Interviewer: The site on this 2OG-Fe(II) oxygenase from Pseudomonadota mixes aromatic and aliphatic side chains with charged ones. How does a nanobody cover the greasy parts without stranding the polar groups?

The target is: MTANKELRVIEHFYDAAESDSIYRRLLLEQNWPDNRYSVAGREFMLPRLQTWHADPGISYSYSNNLLQTRSWTPLLSDIRQKIEHFLNFSFNSVLVNLYRNGEDYVGWHADNEAELGERPFIASLTLGATRRFAFRHKKTAENGSILLGSGTLLVMQPDFQHHWLHSIPIDSELTQGRINLTFRKVIVPK

The starting nanobody is: QVQLQESGGGLVQAGSSLRLACAATGSTDGINVMGWYRQAPGKQRGMVAIITIGGTTAYADSVKGRFTISRDNAKNTVYLQMNSLKPEDTATYYCHANDPPGGSPFGSDKEYWGQGTQVTVSS

Predicted complex (target, then binder):
């Protein structure tokens, strides 16, 4: 594993039994939609499944969004509260990602949309299969990766999104699923 | 960023075959959809064939059964095998790549285009 000073890794934030229980409950509870996006007027599945949950008042203002905003569930609220207590920080949204197997992925990106503010503080919980979290510096191309195992909380410190791109690469031999919960604070207009 | 380079165009007689290739370079990890679009003079650019990283394909009705799209993920290269070419297939062919929306629901997909390669089919 390669260290990155703008990432904080808390292994065993949930223990193995708790992680497995939460993973199974989310598989059943989330009512995973067919997440699609459009290319050339045709819809394709995203290379993962997603549900999106946020506090009341967070807007549907972006067009062409294939995700509907849902209310918090009791399970997601409990997880949020534990994370918020541990970090002494509040979140108002969660994107729940299911990587069904190693062929599911997310490509290189940064969480730098205006809706997330200038220096977003982001928490990411991993459940299920271990996946590689890859990062690459935007200017120097310095790179590294971390293996994120079940029950691991990854904290992306406020400047991470300014300096680094990140991804979950394809792992073609992996057959087990991973659920990731990414908690963000969306900037709500006053 | 991603650069797309097309090759394989040219002038051929009707009934002939051509094979186009498009190589992607740069930050290519995560490109889900690649494909080919074409534009004849005076017409809008239209989809010809597209393929996902997992191998799911789609074709324009006018090319079904004659054209085959394929992809070598290790080389980040997409191919278009064009059989039984017709004068109506004459166009500039553009390679296209699409990154799906990333981390937040506020992100958008990203599109990349090649410079184009000319295919001319004479009768």
């Amino acid at each position: 594993m390669t260290a990155n000073k703008e990432l904080r890794v808390i292994e065993h934030f949930y223990d193995a039994a708790e992680s497995d229980s939460i993973y199974r409950r989310l598989l059943l509870e989330q009512n995973w939609p067919d997440n699609r996006y459009s290319v050339a007027g045709r819809e394709f599945m995203l290379p993962r499944l997603q549900t999106w949950h946020a506090d009341p008042g967070i807007s549907y203002s972006y067009s062409n969004n294939l995700l509907q905003t849902r209310s918090w569930t009791p399970l997601l609220s409990d997880i949020r509260q534990k994370i918020e207590h541990f970090l002494n920080f509040s979140f108002n949204s969660v994107l729940v990602n299911l990587y069904r197997n190693g062929e599911d992925y997310v490509g290189w990106h940064a969480d730098n949309e205006a809706e997330l503010g200038e220096r977003p503080f982001i928490a990411s919980l991993t459940l299920g299969a271990t996946r590689r979290f890859a990062f690459r510096h935007k200017k120097t191309a310095e790179n590294g990766s971390i293996l994120l195992g079940s029950g691991t909380l990854l904290v992306m410190q406020p400047d991470f999104q300014h300096h680094w791109l990140h991804s979950i690469p394809i792992d073609s031999e992996l057959t087990q699923g991973r659920i990731n919960l990414t908690f963000r604070k969306v900037i709500v207009p006053k | 960023q991603v650069q797309l380079q097309e090759s394989g165009g040219g002038l051929v007689q009707a009934g002939s075959s051509l094979r186009l290739a498009c190589a992607a370079t740069g930050s290519t990890d995560g490109i889900n959809v690649m494909g080919w679009y074409r534009q004849a003079p005076g017409k809008q650019r239209g989809m010809v064939a597209i393929i996902t990283i997992g191998g799911t394909t789609a074709y324009a009705d006018s090319v079904k059964g004659r054209f085959t799209i394929s992809r070598d993920n290790a080389k980040n290269t997409v191919y278009l095998q064009m059989n039984s070419l017709k004068p109506e297939d004459t166009a500039t062919y553009y390679c296209h790549a699409n990154d799906p929306p990333g981390g937040s629901p506020f992100g958008s997909d990203k599109e990349y285009w090649g410079q184009g390669t000319q295919v001319t089919v004479s009768s």

Designer: We can compare replacements in the binder against the reference, the best design so far, numbering each chain sequentially rather than by an antibody scheme. All structures and outcomes here are a model's predictions, plausible but unconfirmed by measurement.

Interviewer: Take leucine in place of Gly30 and glutamate in place of Val33, both in CDR1. Better or worse?

Designer: Predicted binding is far worse, with no reliable pose. Gly30 grazes the target's Tyr105 and Gly107, while Val33 rests on its Val39 and Phe44. A charge on that greasy patch may be costly, but the added leucine could also be responsible.

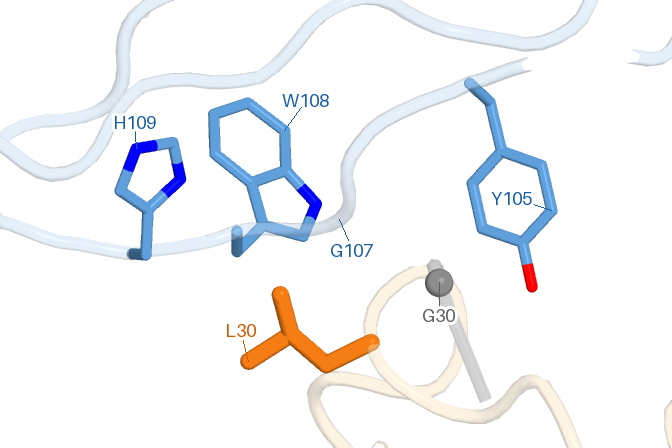
Leucine in place of Gly30, overlaid on the earlier pose near target Tyr105 and Gly107, with the old residue gray, the new orange and the target blue. In every panel, a dashed line is a polar contact in that particular model; a bond that most other predictions lack is treated as absent in the text.

Interviewer: Serine in place of Ile53 in CDR2, with alanine in place of Gly103 in CDR3: up, down or flat?

Designer: Sharply down in the prediction, and the pose is uncertain. Ile53 touches the target's Ile170, and the Gly103 backbone hydrogen-bonds to its His109 and Arg184. Serine offers less packing and alanine may crowd the loop; this step cannot separate them.

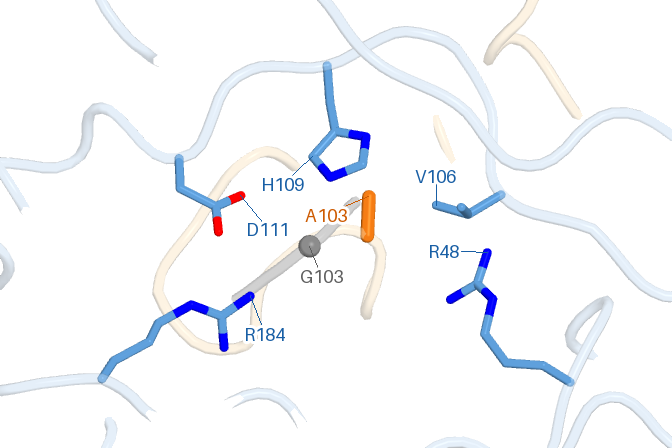
Alanine in place of Gly103, with target His109 and Arg184.

Interviewer: How does leucine in place of both Asn98 and Pro105, in CDR3, rank?

Designer: Below the reference in predicted binding, with no dependable pose. Asn98 lies against the target's Val39 and Pro105 against its Trp52. Losing either a polar group or proline's rigidity could matter.

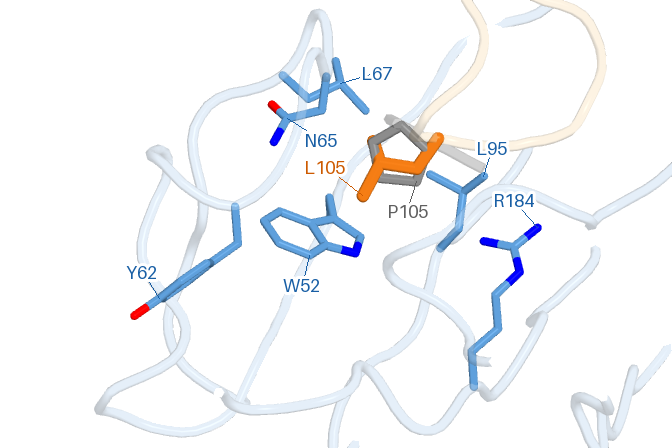
Leucine in place of Pro105, with target Trp52 and Leu95.

Interviewer: Serine in place of Phe106, also in CDR3: keep or cut?

Designer: Cut; modelled binding worsens and no clear pose emerges. The ring sits among the target's Trp52, Tyr62, Glu113, Glu115, Leu116 and Val186. Serine is presumably too small and polar to fill that space.

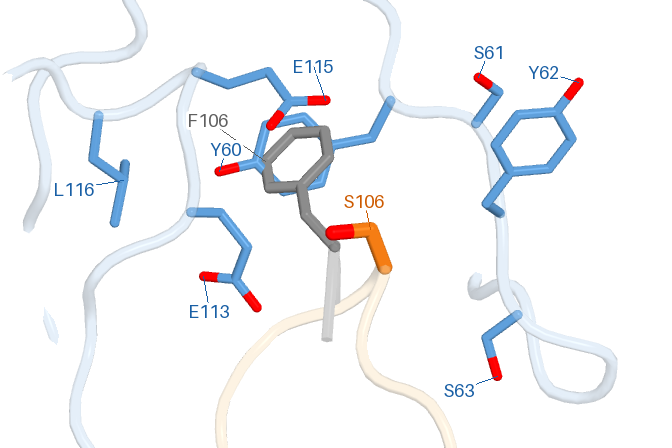
Serine in place of Phe106, with target Tyr62, Glu113, Glu115 and Leu116.

Interviewer: What is the expected effect of arginine in place of Ile53?

Designer: It is expected to enhance binding greatly, so Arg53 enters the reference. Like isoleucine, it packs against the target's Ile170, plausibly through its hydrocarbon stem. Elsewhere, binder Pro105 reaches target Leu95 and binder Lys110 bonds to the target's Trp108 backbone, while backbone bonds to target Arg48 and Arg184 drop away. These shifts do not clearly explain so large a gain.

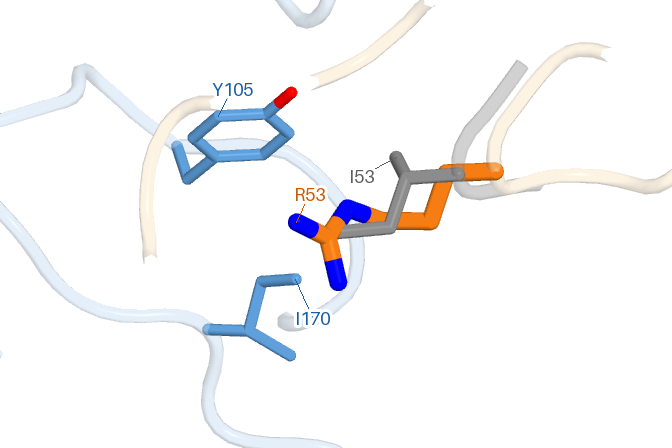
Arginine in place of Ile53, with target Tyr105 and Ile170.

Interviewer: Does valine in place of Asp29 in CDR1, with lysine in place of Phe106, leave binding intact?

Designer: No, the pair is predicted to impair it. Position 29 trades a hydrogen bond to the target's Trp108 for packing on Trp108 and Pro169. Lys106 forms a salt bridge with target Glu115 but leaves Trp52, Leu116 and Val186. The new contacts apparently fail to repay the losses.

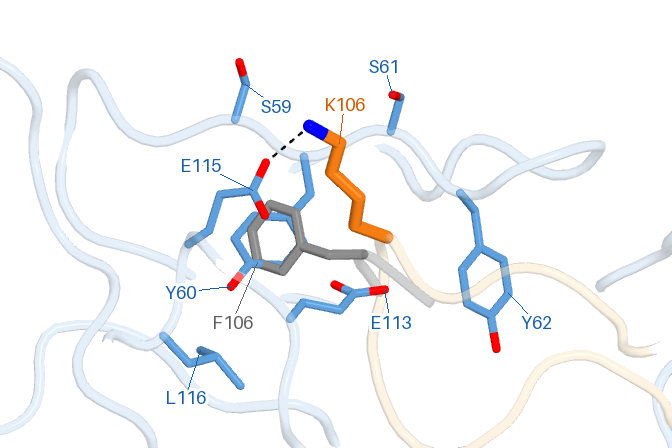
Lysine in place of Phe106, with target Tyr60, Glu113 and Glu115.

Interviewer: Is phenylalanine in place of Thr52 in CDR2, with valine in place of His96 in CDR3, better or worse?

Designer: Much worse, by the prediction. Position 52 still meets the target's Phe44, and position 96 still only brushes its Val39. Binder Lys110 loses its bond to target Trp108. The ring may be too bulky, though valine could share the blame.

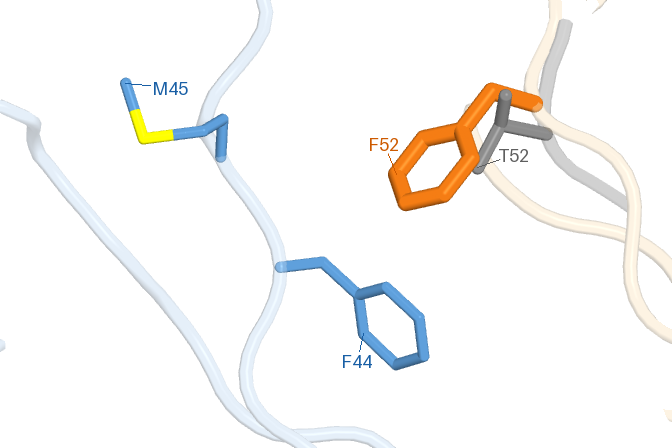
Phenylalanine in place of Thr52, with target Phe44 and Met45.

Interviewer: Up, down or flat for arginine in place of Gly54 in CDR2?

Designer: Computed binding is about flat, so glycine stays. It has no steady contact, and arginine only skims the target's Glu103, probably too loosely for the opposite charges to help.

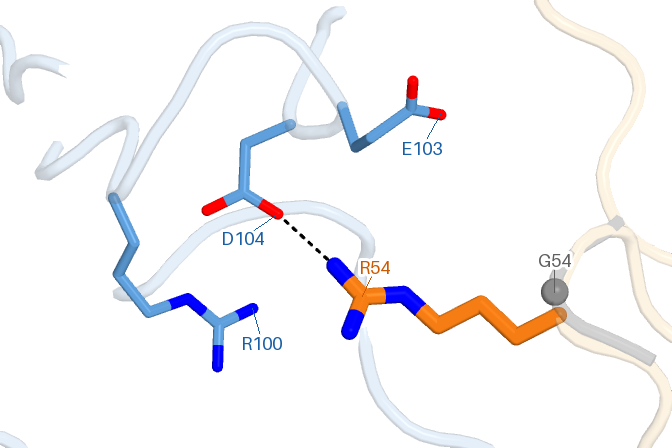
Arginine in place of Gly54, with target Arg100, Glu103 and Asp104.

Interviewer: Where do arginine in place of Pro100 and valine in place of Phe106 rank, together in CDR3?

Designer: Far below the reference in predicted binding, without a trustworthy pose. Pro100 nestles against the target's Tyr37 and Pro47. Arginine may loosen the loop, and valine may underfill the space around the target's Trp52 and Leu116.

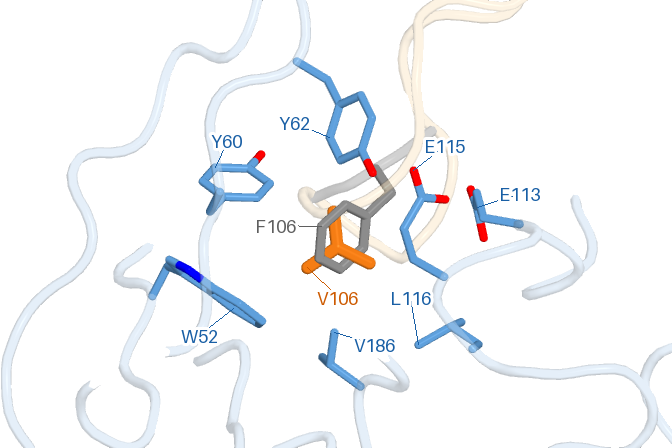
Valine in place of Phe106, with target Trp52, Leu116 and Val186.

Interviewer: Your call on serine in place of Asp109 in CDR3?

Designer: Indifferent; expected binding hardly moves, and the reference stands. A hydrogen bond to the target's Asn64 gives way to packing on its Tyr37. CDR1 gains hydrogen bonds, while binder Thr52 and Pro105 lose some packing, so the changes may cancel.

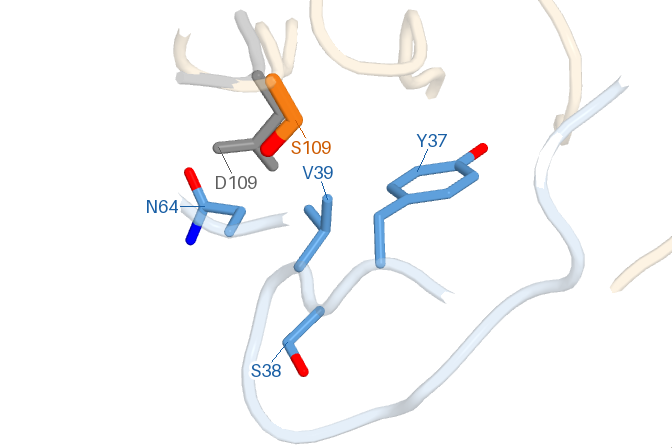
Serine in place of Asp109, with target Tyr37 and Asn64.

Interviewer: What should we expect from phenylalanine in place of Gly102 and glycine in place of Asp109, both in CDR3?

Designer: They are expected to diminish binding. Gly102 only grazes the target, whereas Phe102 packs on its Val106 and His109 and makes a backbone bond to its Arg48. But Gly109 loses the bond to target Asn64, and binder Ser104 and Lys110 lose hydrogen bonds too. Either replacement might disturb the loop.

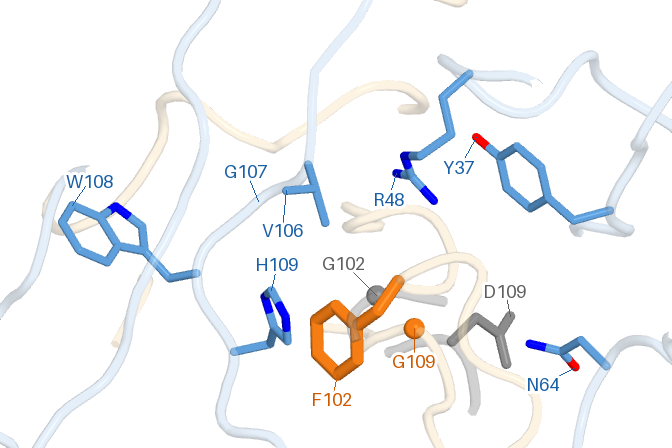
Phenylalanine in place of Gly102 and glycine in place of Asp109, with target Arg48, Asn64, Val106 and His109.

Interviewer: Does binding survive leucine in place of Thr52 unharmed?

Designer: No, modelled binding weakens. Both residues touch the target's Phe44, so the contacts explain little. Taken with the phenylalanine variant, this suggests that a larger, greasier side chain suits this spot less well than threonine.

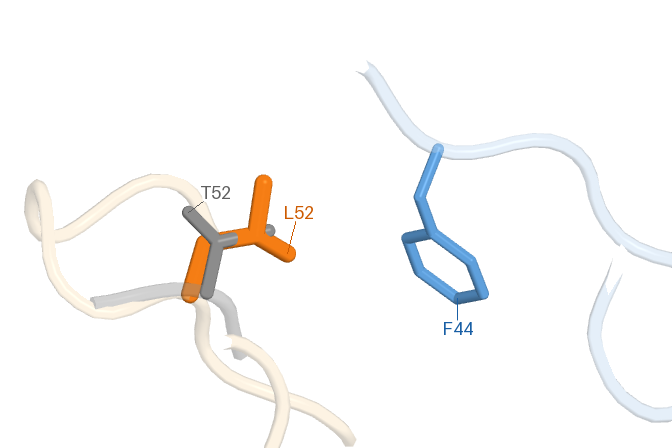
Leucine in place of Thr52, with target Phe44.

Interviewer: Better or worse with asparagine in place of Phe106?

Designer: Worse, in the model. Asparagine hydrogen-bonds to the target's Glu115 and touches its Tyr60, Tyr62 and Glu113, but gives up Trp52, Leu116 and Val186. As with lysine, a polar bond seems a poor substitute for the ring's nonpolar packing.

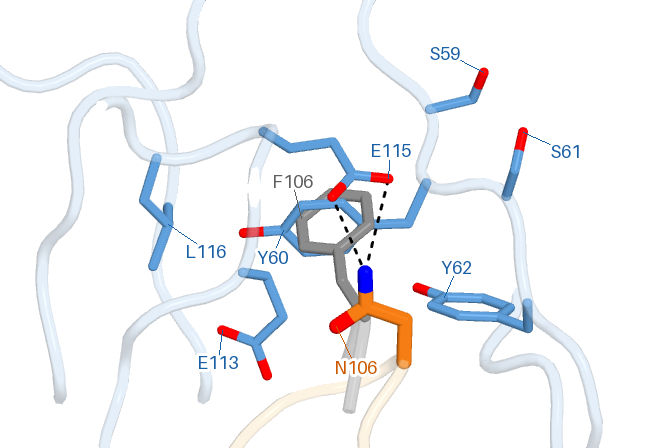
Asparagine in place of Phe106, with target Tyr60, Tyr62, Glu113 and Glu115.

Interviewer: Which way does binding go with tyrosine in place of Pro101 in CDR3?

Designer: The prediction is down. Tyrosine keeps the backbone bond to the target's Arg48 and adds a hydrogen bond to its Glu113, but loses proline's packing on target Tyr37 and Asn65.

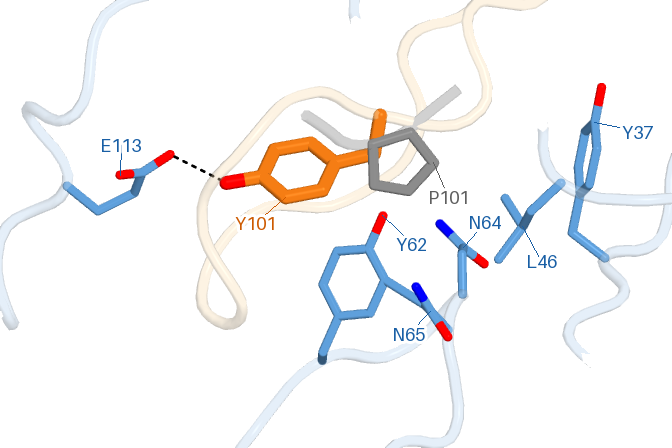
Tyrosine in place of Pro101, with target Tyr37, Asn65 and Glu113.

Interviewer: And how does serine in place of Pro101 rank?

Designer: Below the reference in computed binding. Serine bonds to the target's Gly107 backbone, abandoning Tyr37, Asn65 and Arg48. Since a large and a small replacement both fall short, proline's fit and backbone constraint probably matter.

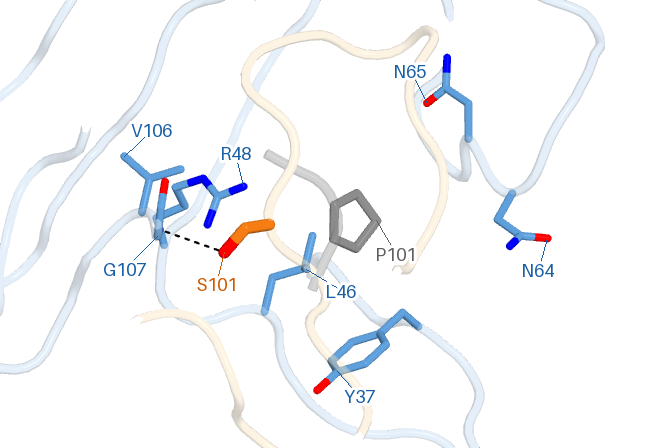
Serine in place of Pro101, with target Tyr37, Arg48 and Gly107.

Interviewer: Keep or cut histidine in place of Asn98, with serine in place of Asp109?

Designer: Keep; predicted binding improves, and both join Arg53 in the reference. In the preceding reference, Asn98 hydrogen-bonds to the target's Tyr37 and touches its Val39. Histidine retains both contacts and adds packing on Tyr37 and Phe44. Ser109 gives up the bond to target Asn64 and makes only light contact. Serine alone is neutral, so histidine's polar ring is the likelier source of the gain, though the two may cooperate.

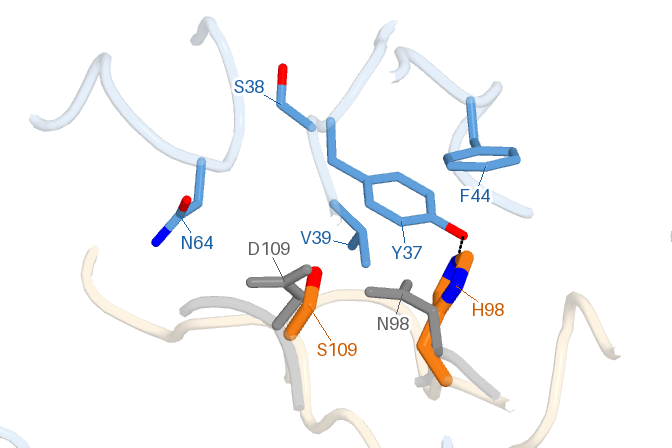
Histidine in place of Asn98 and serine in place of Asp109, with target Tyr37, Val39, Phe44 and Asn64.

Interviewer: What is expected of tyrosine in place of Glu111 in CDR3?

Designer: It is expected to diminish binding severely. Both side chains pack on the target's Val39, and no contact is lost, so the contacts leave the drop unexplained.

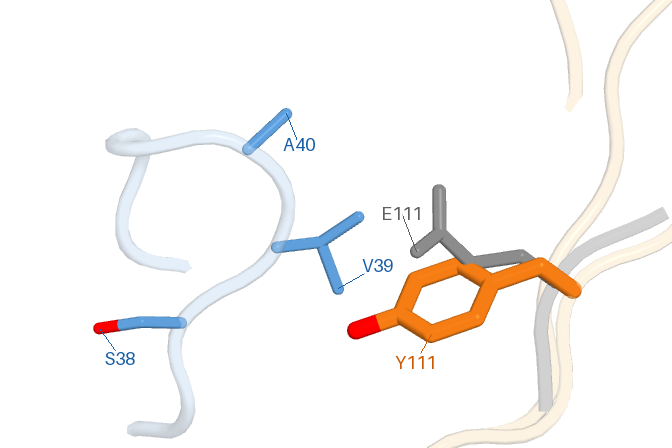
Tyrosine in place of Glu111, with target Ser38, Val39 and Ala40.

Interviewer: Does isoleucine in place of Gly103, along with tyrosine in place of Glu111, leave binding intact?

Designer: No, predicted binding falls steeply and the pose becomes unreliable. In the reference, Glu111 touches target Val39 and the Gly103 backbone bonds to target His109 and Arg184. Tyrosine alone is already very costly but retains a pose, which hints that isoleucine crowds this close backbone approach.

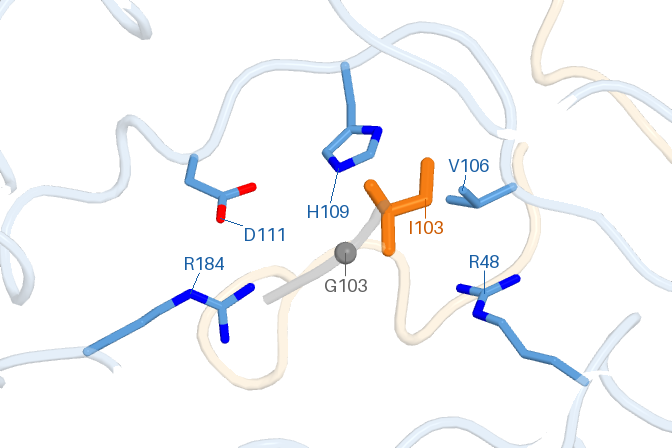
Isoleucine in place of Gly103, with target His109, Asp111 and Arg184.

Interviewer: Which design comes out best overall?

Designer: The one carrying Arg53, His98 and Ser109. It is predicted to bind far better than the start, with moderate confidence in its interface.

Its sequence is: QVQLQESGGGLVQAGSSLRLACAATGSTDGINVMGWYRQAPGKQRGMVAIITRGGTTAYADSVKGRFTISRDNAKNTVYLQMNSLKPEDTATYYCHAHDPPGGSPFGSSKEYWGQGTQVTVSS

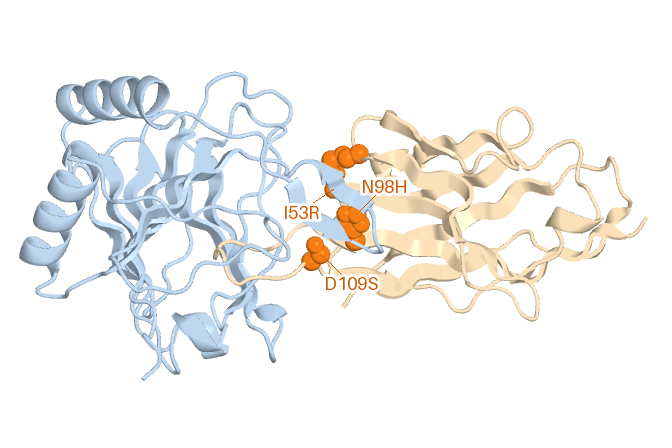
The final complex, with the target pale blue, the binder pale orange and the side chains that differ from the start as orange spheres.

Interviewer: So what does this target want from a binder?

Designer: The predictions favor a CDR3 that combines shape with hydrogen bonding. That means phenylalanine at binder position 106 against the target's Trp52, Leu116 and Val186, proline at 101 against its Tyr37, and probably histidine at 98 across its Tyr37, Val39 and Phe44. They also favor arginine at binder position 53, beside target Ile170, with threonine retained at 52 and glutamate at 111.

Binder Gly103, whose backbone bonds to target His109 and Arg184, looks worth preserving, as do binder Val33, Pro100 and Pro105, though these are only changed in pairs. Binder positions 54 and 109 appear more tolerant. The predictions disfavor greasy bulk at 52, tyrosine at 111, and trading the ring packing at 101 or 106 for a new polar bond.